# Swapping side chains on a minibinder for 8-oxo-dGTP diphosphatase

The surface this binder covers is a stretch of β-strands, rich in aromatic and aliphatic side chains and bordered by loops with polar and charged groups. It belongs to an 8-oxo-dGTP diphosphatase from Bacillaceae.

Target sequence: MLGMTLCIIKRNNELLLLNRDSSPAKGLWNGAGGKIEGNETPLECVIREIWEETSIDIRDLQIIYKGQVTWTVDNNDAGGFYIYLVEIPYDFIYTTPIKTEEGILDWKSIDWVLSKDNFGLGEAIPRYLPFVLYEDNPYAFHFTLLKNRLVDFSFKIMDEENSKILKT

Starting binder, 70 residues: GAEELVERIRELGDMLLYDDLEEDEWEEIFSEYLEATAEFFNDKKDEVSKDTQKEIMDTLNWLVYQYIMQ

Predicted starting complex, target first:
Amino acid sequence: MLGMTLCIIKRNNELLLLNRDSSPAKGLWNGAGGKIEGNETPLECVIREIWEETSIDIRDLQIIYKGQVTWTVDNNDAGGFYIYLVEIPYDFIYTTPIKTEEGILDWKSIDWVLSKDNFGLGEAIPRYLPFVLYEDNPYAFHFTLLKNRLVDFSFKIMDEENSKILKT
Amino acid sequence: GAEELVERIRELGDMLLYDDLEEDEWEEIFSEYLEATAEFFNDKKDEVSKDTQKEIMDTLNWLVYQYIMQ
Repeated sequence: MLGMTLCIIKRNNELLLLNRDSSPAKGLWNGAGGKIEGNETPLECVIREIWEETSIDIRDLQIIYKGQVTWTVDNNDAGGFYIYLVEIPYDFIYTTPIKTEEGILDWKSIDWVLSKDNFGLGEAIPRYLPFVLYEDNPYAFHFTLLKNRLVDFSFKIMDEENSKILKT
Repeated sequence: GAEELVERIRELGDMLLYDDLEEDEWEEIFSEYLEATAEFFNDKKDEVSKDTQKEIMDTLNWLVYQYIMQ
């Protein structure tokens, strides 16, 4: 059972991202997510975190499980997060930029987000985000960190039986 | 010993979580933090309580999450 979630919020050809104004990840664009709390499911965590971060109620929207990320840090397998995608109706009115306590929310075009050498993002999200956006099946992604450097990235399609629980 | 290493890990973790660090400074401290946690889990973890092991693991995972989500 992984301890965190991440949700990618997509409307048409745009992603709703947060540019954080505090550490960690200060000045970079992030998806929505956080720690799974109490007895909530990963899906309940996603719904709560998006509401807290954006005030968007996604309970009646299509929330799609897209897989998981795990990591090894200096030869110790440590943790990971579940990944979800929510499709926002193309005619949903949510005007940005919005200043929040955590930073700036803004719609960013997918073309910009996936552009080569995009220094507005960290090193990791560009590696898994295309699968989250364009693959139908959920994927298990794995990162290896040695001395704070990403030294390996791998992925495999997830077994549908093992992913069923996370869809509800 | 183990107590000194745990205190260093806690100090570095607090800096990473709560101090207003420049990006290059954050990265340097994160490298030191990962090195210290690797030493702890490889060499010293059995010298402390399970609660302390969990505390260090949870903080490590939260920091790595913040790094990997972007």

The binder's third helix lies against the strands, while its second reaches the surrounding loops. No binding experiments stand behind what follows: structures and outcomes alike are predictions. Each round makes swaps in the reference, the best binder so far.

## Round 1: Ala38Ser, Gln66Glu, Ile68Leu and Met69Gln

Would you expect these swaps to destabilise the complex? Yes, it is likely destabilised.

In the third helix, Glu66 gains a salt bridge to target Arg20, Leu68 trades target Phe81 for Trp71, and Gln69 loses methionine's backbone hydrogen bond to target Tyr128. Ser38, in the second helix, touches target Asp74 as alanine does. No single swap can be blamed, and the starting design remains the reference.

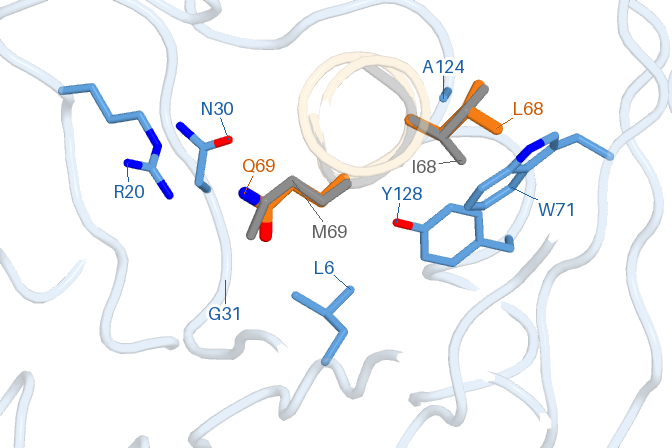
Ile68Leu and Met69Gln near target Leu6, Trp71 and Tyr128, with old side chains gray, new ones orange and target residues blue. The close-ups each come from a single predicted structure, whose polar contacts are dashed; some don't hold up in repeat predictions, and the text doesn't count them.

## Round 2: Leu17Thr

What happens to binding with Leu17Thr? It likely stays put.

This first-helix leucine only grazes target Ser23, and threonine makes no lasting contact. Binder Asp20 also loses its salt bridge to target Lys26, apparently at little cost. The swap is not kept.

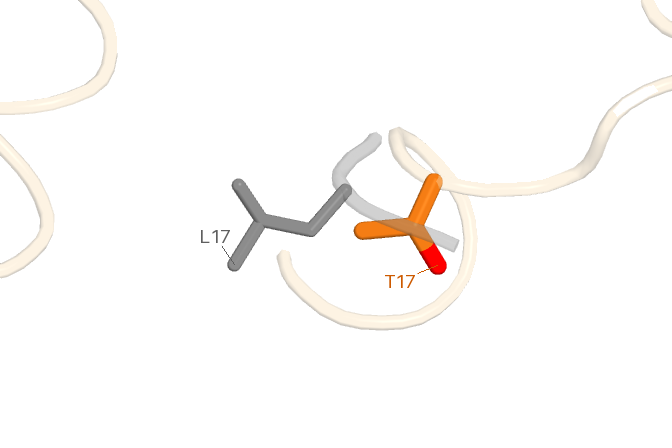
Leu17Thr, with the old binder laid onto the new pose and no target residue close enough to draw.

## Round 3: Trp62Asp

Before Trp62Asp goes on an order sheet, does it hurt binding? Yes, binding is predicted to suffer.

In the third helix, tryptophan rests against target Met4 and Lys35. Aspartate forms a salt bridge with that lysine but gives up the packing. A charge pair probably cannot repay the loss of a broad ring surface, so Trp62 stays.

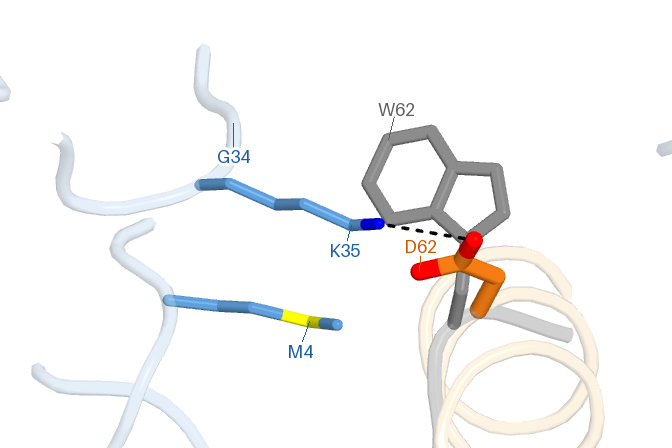
Trp62Asp beside target Met4, Gly34 and Lys35.

## Round 4: Glu23Asn

Should we expect Glu23Asn to destabilise the complex? No, it is likely stabilised.

Glutamate, early in the second helix, has no stable partner. Asparagine hydrogen-bonds to target Ser23 and the backbone of target Lys26, and also packs against that lysine. A short amide that can both donate and accept hydrogen bonds seems well matched to this loop. This variant becomes the reference.

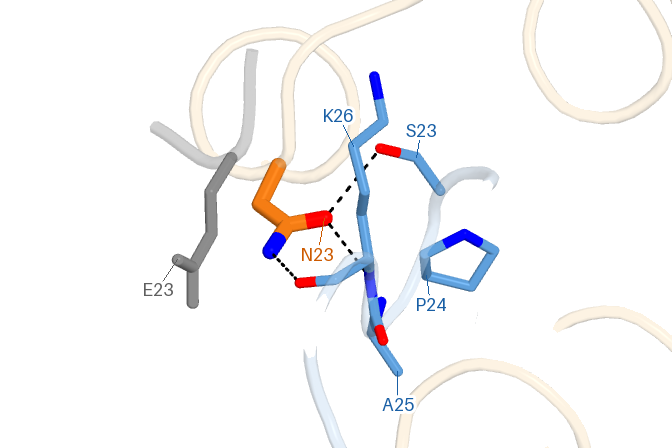
Glu23Asn at the target loop from Ser23 to Lys26.

## Round 5: Met69Gln

What happens to binding with Met69Gln alone? It likely goes down.

In the current reference, methionine nestles against target Trp71, Phe81 and Phe143, and its backbone hydrogen-bonds to target Tyr128. Glutamine gives up all of this and touches target Leu6 instead. In this setting, a polar amide seems a poor substitute among aromatic rings. The reference keeps Met69.

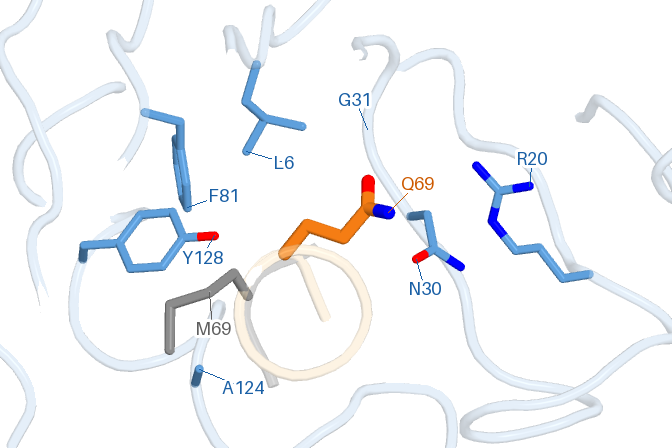
Met69Gln near target Leu6, Phe81 and Tyr128.

## Round 6: Asn61Phe

Does Asn61Phe hurt binding? Yes, predicted binding suffers badly.

From the third helix, asparagine hydrogen-bonds to target Trp71 and the backbone of target Ala78 and Gly79. Phenylalanine's side chain cannot make these bonds and is probably too bulky for the spot. The variant cannot be placed reliably on the target, so its contacts are unknown. Asn61 stays.

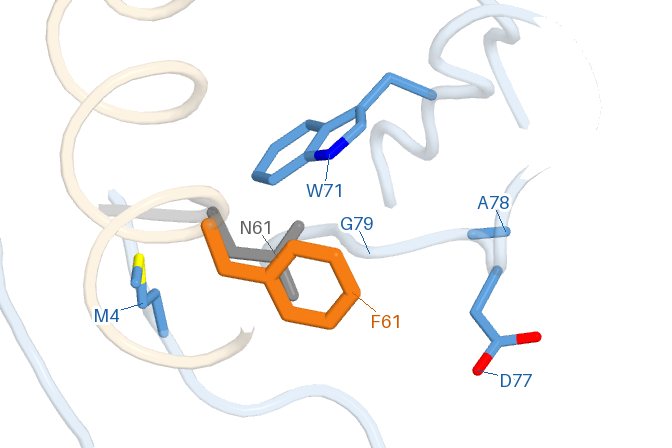
Asn61Phe with target Trp71, Ala78 and Gly79.

## Round 7: Trp26Phe

Would you expect Trp26Phe to destabilise the complex? No, stability likely stays about the same.

This second-helix tryptophan leans on target Ser23 and Pro24. Phenylalanine keeps the proline contact, and binder Leu63 joins it there. Aromatic rings sit well against proline, and the smaller one appears sufficient. The reference is unchanged.

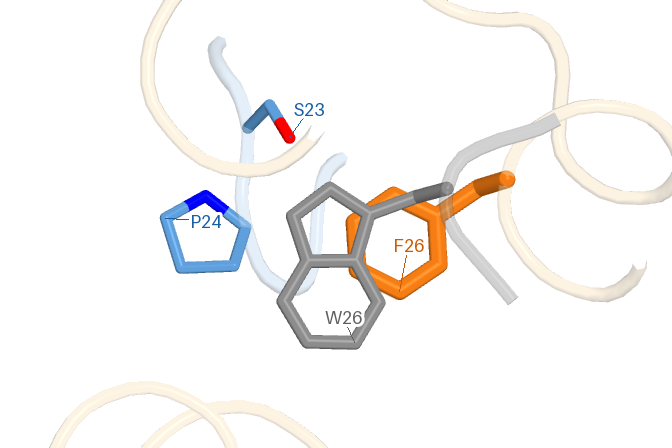
Trp26Phe beside target Ser23 and Pro24.

## Round 8: Ser31Ala, Asn61Gln, Val64Ala and Tyr67Phe

How does binding respond to these swaps? It likely falls.

Ala31 and Phe67 still touch target Asn148, but the hydrogen bonds to it go with their hydroxyls. Gln61 lies against target Ala78 and Gly79 without asparagine's hydrogen bonds, and Ala64 offers target Trp71 less surface than valine. The lost polar pairings are a plausible cause, though none is tested separately. Nothing carries forward.

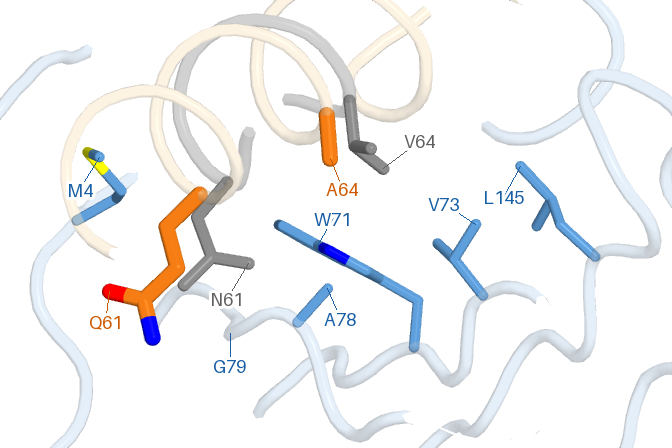
Asn61Gln and Val64Ala near target Trp71, Ala78 and Gly79.

## Round 9: Gln70Ser

Would ordering Gln70Ser cost us any binding? No, it is predicted to be essentially neutral.

The binder's last residue exchanges packing on target Asn30 for backbone-to-backbone hydrogen bonds with target Gly122 and Ile125. Meanwhile, binder Met69 slips away from target Trp71 and Phe81. Gains and losses may cancel, and Gln70 stays.

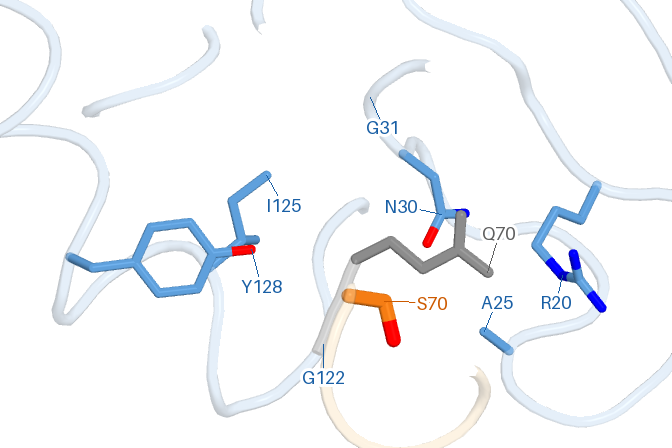
Gln70Ser near target Asn30, Gly122 and Ile125.

## Round 10: Asn23Phe

Is Asn23Phe likely to destabilise the complex? Yes, the predicted complex is less stable.

Asparagine's hydrogen bonds to target Ser23 and Lys26 disappear, and the ring merely brushes target Pro24. Phenylalanine seems to remove polar contacts without supplying useful packing in return. The reference keeps Asn23.

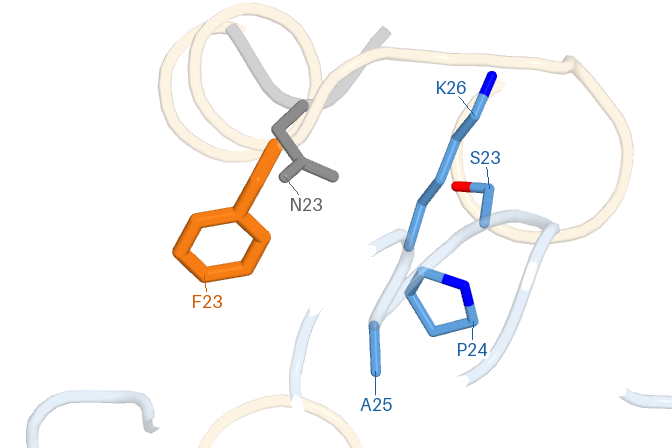
Asn23Phe beside target Ser23, Pro24 and Lys26.

## Round 11: Glu22Ile

What happens to binding in the Glu22Ile variant? It likely drops.

In the reference, this glutamate reaches from the loop before the second helix to form a salt bridge with target Lys26. Isoleucine only skims that lysine and target Ser23. Losing the charge pair is the simplest explanation, although third-helix contacts also shift. Glu22 stays.

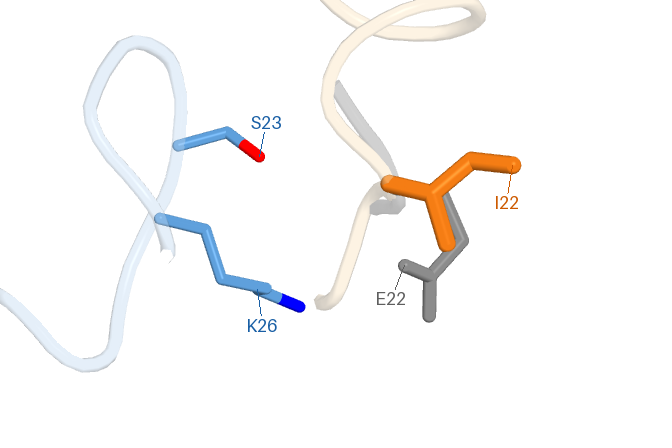
Glu22Ile near target Ser23 and Lys26.

## Round 12: Glu22Leu, Tyr65Arg, Ile68His and Gln70Arg

Do these swaps hurt binding? Yes, the predicted loss is large.

In the reference, Glu22 pairs with target Lys26, Ile68 touches target Leu145, and Gln70 meets target Asn30. Tyr65 fits among target Met4, Gly34, Trp71 and Phe81, hydrogen-bonding to the backbone of target Thr5 and Gly34. Arginine may be ill suited to that largely nonpolar site, but the variant has no trustworthy pose from which to judge. It is set aside.

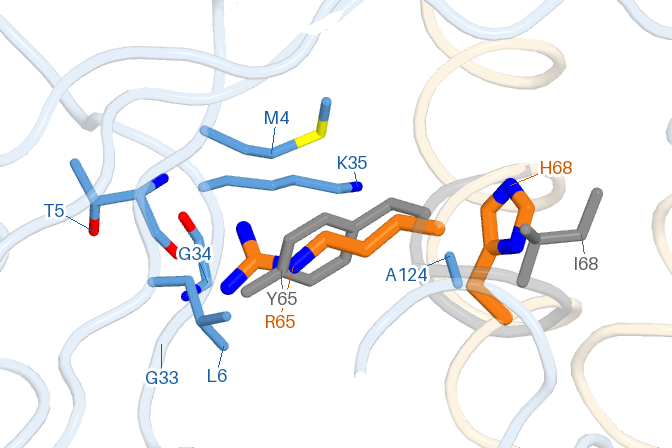
Ile68His and Tyr65Arg, with the variant laid onto the earlier design's pose, near target Met4, Gly34 and Ala124.

## Round 13: Asn23Leu, Glu27Met, Ser31Val and Leu34Tyr

Would you expect these swaps to destabilise the complex? No, its stability is likely little changed.

All lie in the second helix. Leu23 replaces asparagine's hydrogen bonds with packing on target Ala25 and Leu28. Met27 loses a faint contact with target Asn148, and Val31 loses a hydrogen bond to it. Tyr34 reaches further than leucine, adding hydrogen bonds to target Asp74 and the backbone of target Leu145. The new contacts may offset the lost ones. The reference stands.

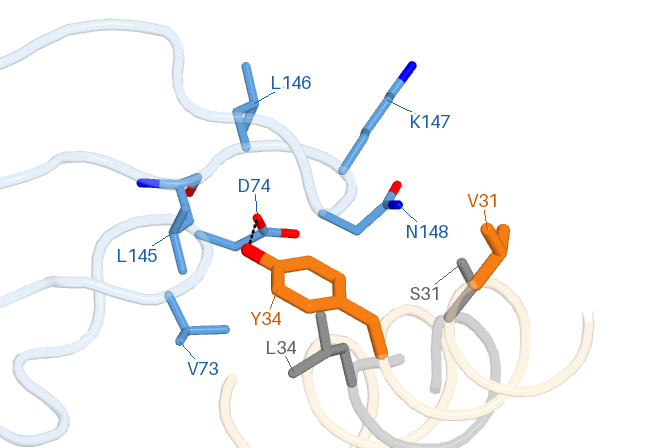
Leu34Tyr and Ser31Val near target Asp74, Leu145 and Asn148.

## Round 14: Gln66Glu, Tyr67Phe, Ile68Leu and Met69Gln

Where does binding go with these swaps? Down, according to the prediction.

Glu66 pairs with target Arg20, and Leu68 settles against target Trp71, Ala124 and Phe143. Phe67 contacts target Leu145 and Leu150 but lacks tyrosine's hydrogen bond to target Asn148. Gln69 leaves methionine's aromatic partners and makes only glancing contacts. That echoes round 5, though the blame could be shared. None is kept.

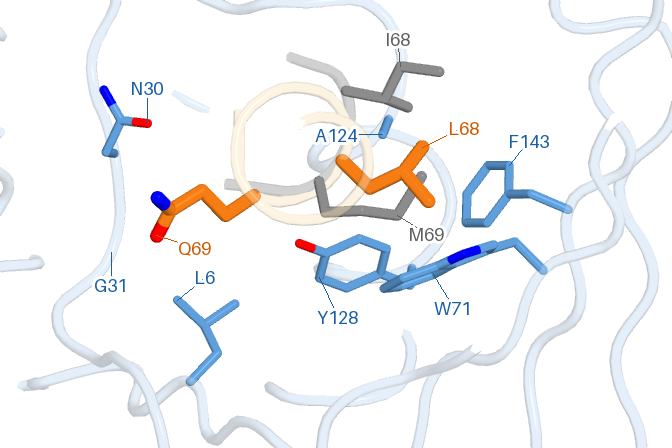
Met69Gln and Ile68Leu near target Trp71, Ala124 and Phe143.

## Round 15: Glu22Asp, Ala38Ser, Met57Ile and Tyr65Val

Before we order this set, does it hurt binding? Yes, predicted binding falls sharply.

The shorter Asp22 misses target Lys26, and Ile57 retains little of methionine's contact with target Ala78. Val65 still touches target Met4, Trp71 and Phe81, but cannot make tyrosine's hydrogen bonds to target Thr5 and Gly34. Ser38 gains one to target Asp74. The combined losses probably outweigh that gain, and the reference holds.

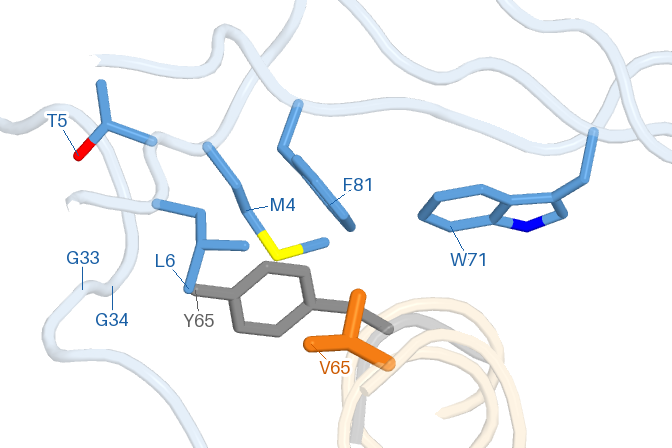
Tyr65Val among target Met4, Thr5, Gly34, Trp71 and Phe81.

## Round 16: Glu22Gly, Asn23Gln, Asn61Pro and Gln70Ser

Should these swaps destabilise the complex? Yes, it is likely much less stable.

Gly22 gives up the salt bridge to target Lys26, while Gln23 leaves target Ser23 but still hydrogen-bonds to that loop's backbone. Pro61 touches target Ala78 without asparagine's hydrogen bonds, and may distort the third helix. Ser70, roughly neutral alone, bonds through its backbone to target Ala124 and Ile125. Positions 22 and 61 are the likelier culprits, and the set is dropped.

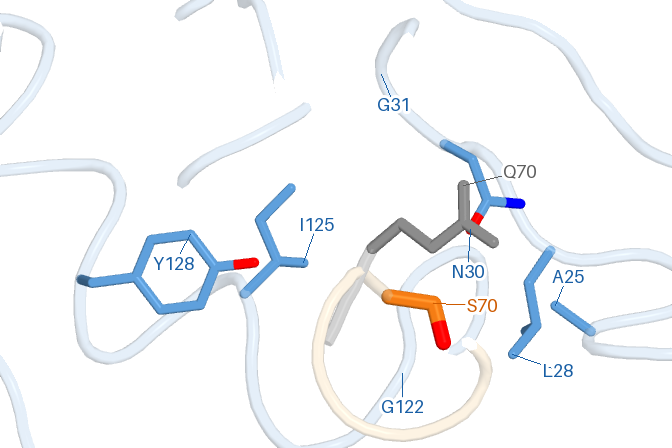
Gln70Ser near target Asn30, Gly122 and Ile125.

## Round 17: Glu27Asn, Gln66Glu, Tyr67Trp and Met69Gln

What happens to binding with these swaps? It likely goes up.

Asn27 turns a faint contact with target Asn148 into a backbone hydrogen bond, and Glu66 adds the salt bridge to target Arg20. Trp67 leaves target Pro24 to spread across target Leu145, Asn148 and Leu150, hydrogen-bonding to the asparagine. Gln69 moves to target Asn30, while binder Ile68 takes up contact with target Trp71.

Glu66 and Gln69 also appear in the weaker predicted complexes of rounds 1 and 14. The difference may therefore come from Trp67, Asn27 or keeping Ile68, but none is isolated. This variant becomes the reference.

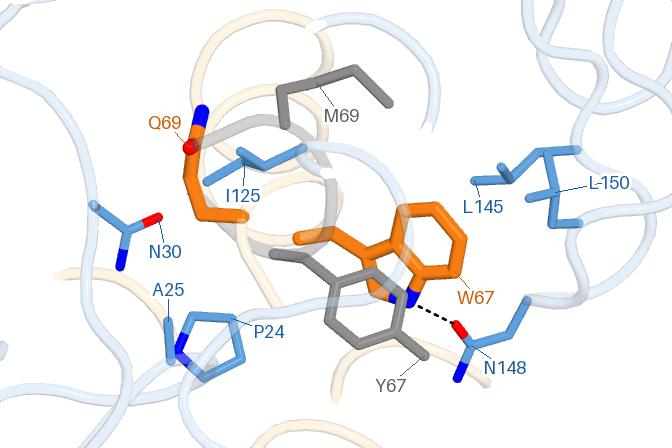
Met69Gln and Tyr67Trp near target Asn30, Leu145, Asn148 and Leu150.

## Round 18: Ala38Lys

Does Ala38Lys hurt binding? Yes, it is expected to weaken.

Alanine sits against target Asp74. Lysine touches the same residue, but no salt bridge forms despite the opposite charges. The contacts do not explain the decline. Ala38 stays.

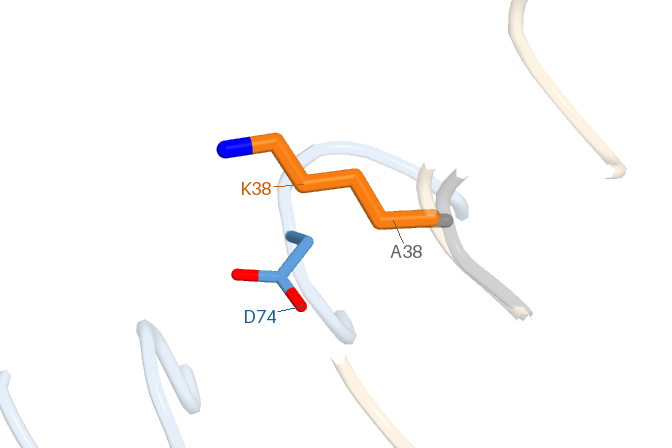
Ala38Lys beside target Asp74.

## What this target wants from a binder

The best design comes from round 17 and carries Glu23Asn, Glu27Asn, Gln66Glu, Tyr67Trp and Met69Gln. It is predicted to bind far better than the start, with a confidently modelled interface.

Final binder: GAEELVERIRELGDMLLYDDLENDEWNEIFSEYLEATAEFFNDKKDEVSKDTQKEIMDTLNWLVYEWIQQ

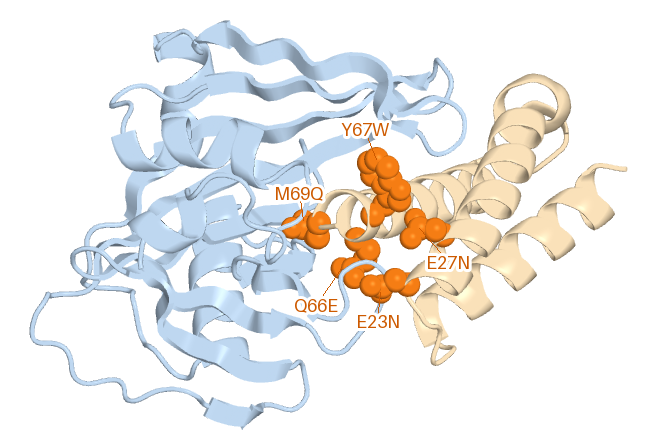
The final complex, with the target pale blue, the binder pale orange and side chains that differ from the start as orange spheres.

Against the strands, the predictions favor a third helix that combines packing with well-placed hydrogen bonds. They favor Asn61 against target Trp71, Ala78 and Gly79, and a large aromatic at binder position 62 over target Met4 and Lys35. Tyr65 supplies both a ring and a hydroxyl, although its replacements come only in groups.

At the target's Ser23 to Lys26 loop, they favor glutamate's charge and reach at binder position 22, a short amide at 23 and an aromatic at 26. Trp67 over target Leu145 and Leu150, Glu66 opposite target Arg20, and Asn27 beside target Asn148 are supported only as a set. Gln69 accompanies them, but on its own it is predicted to bind worse than methionine.

The predictions argue against phenylalanine at binder positions 23 and 61, isoleucine at 22, aspartate at 62 and lysine at 38. Those last cases suggest that an opposite charge nearby on the target is not reason enough to add one to the binder.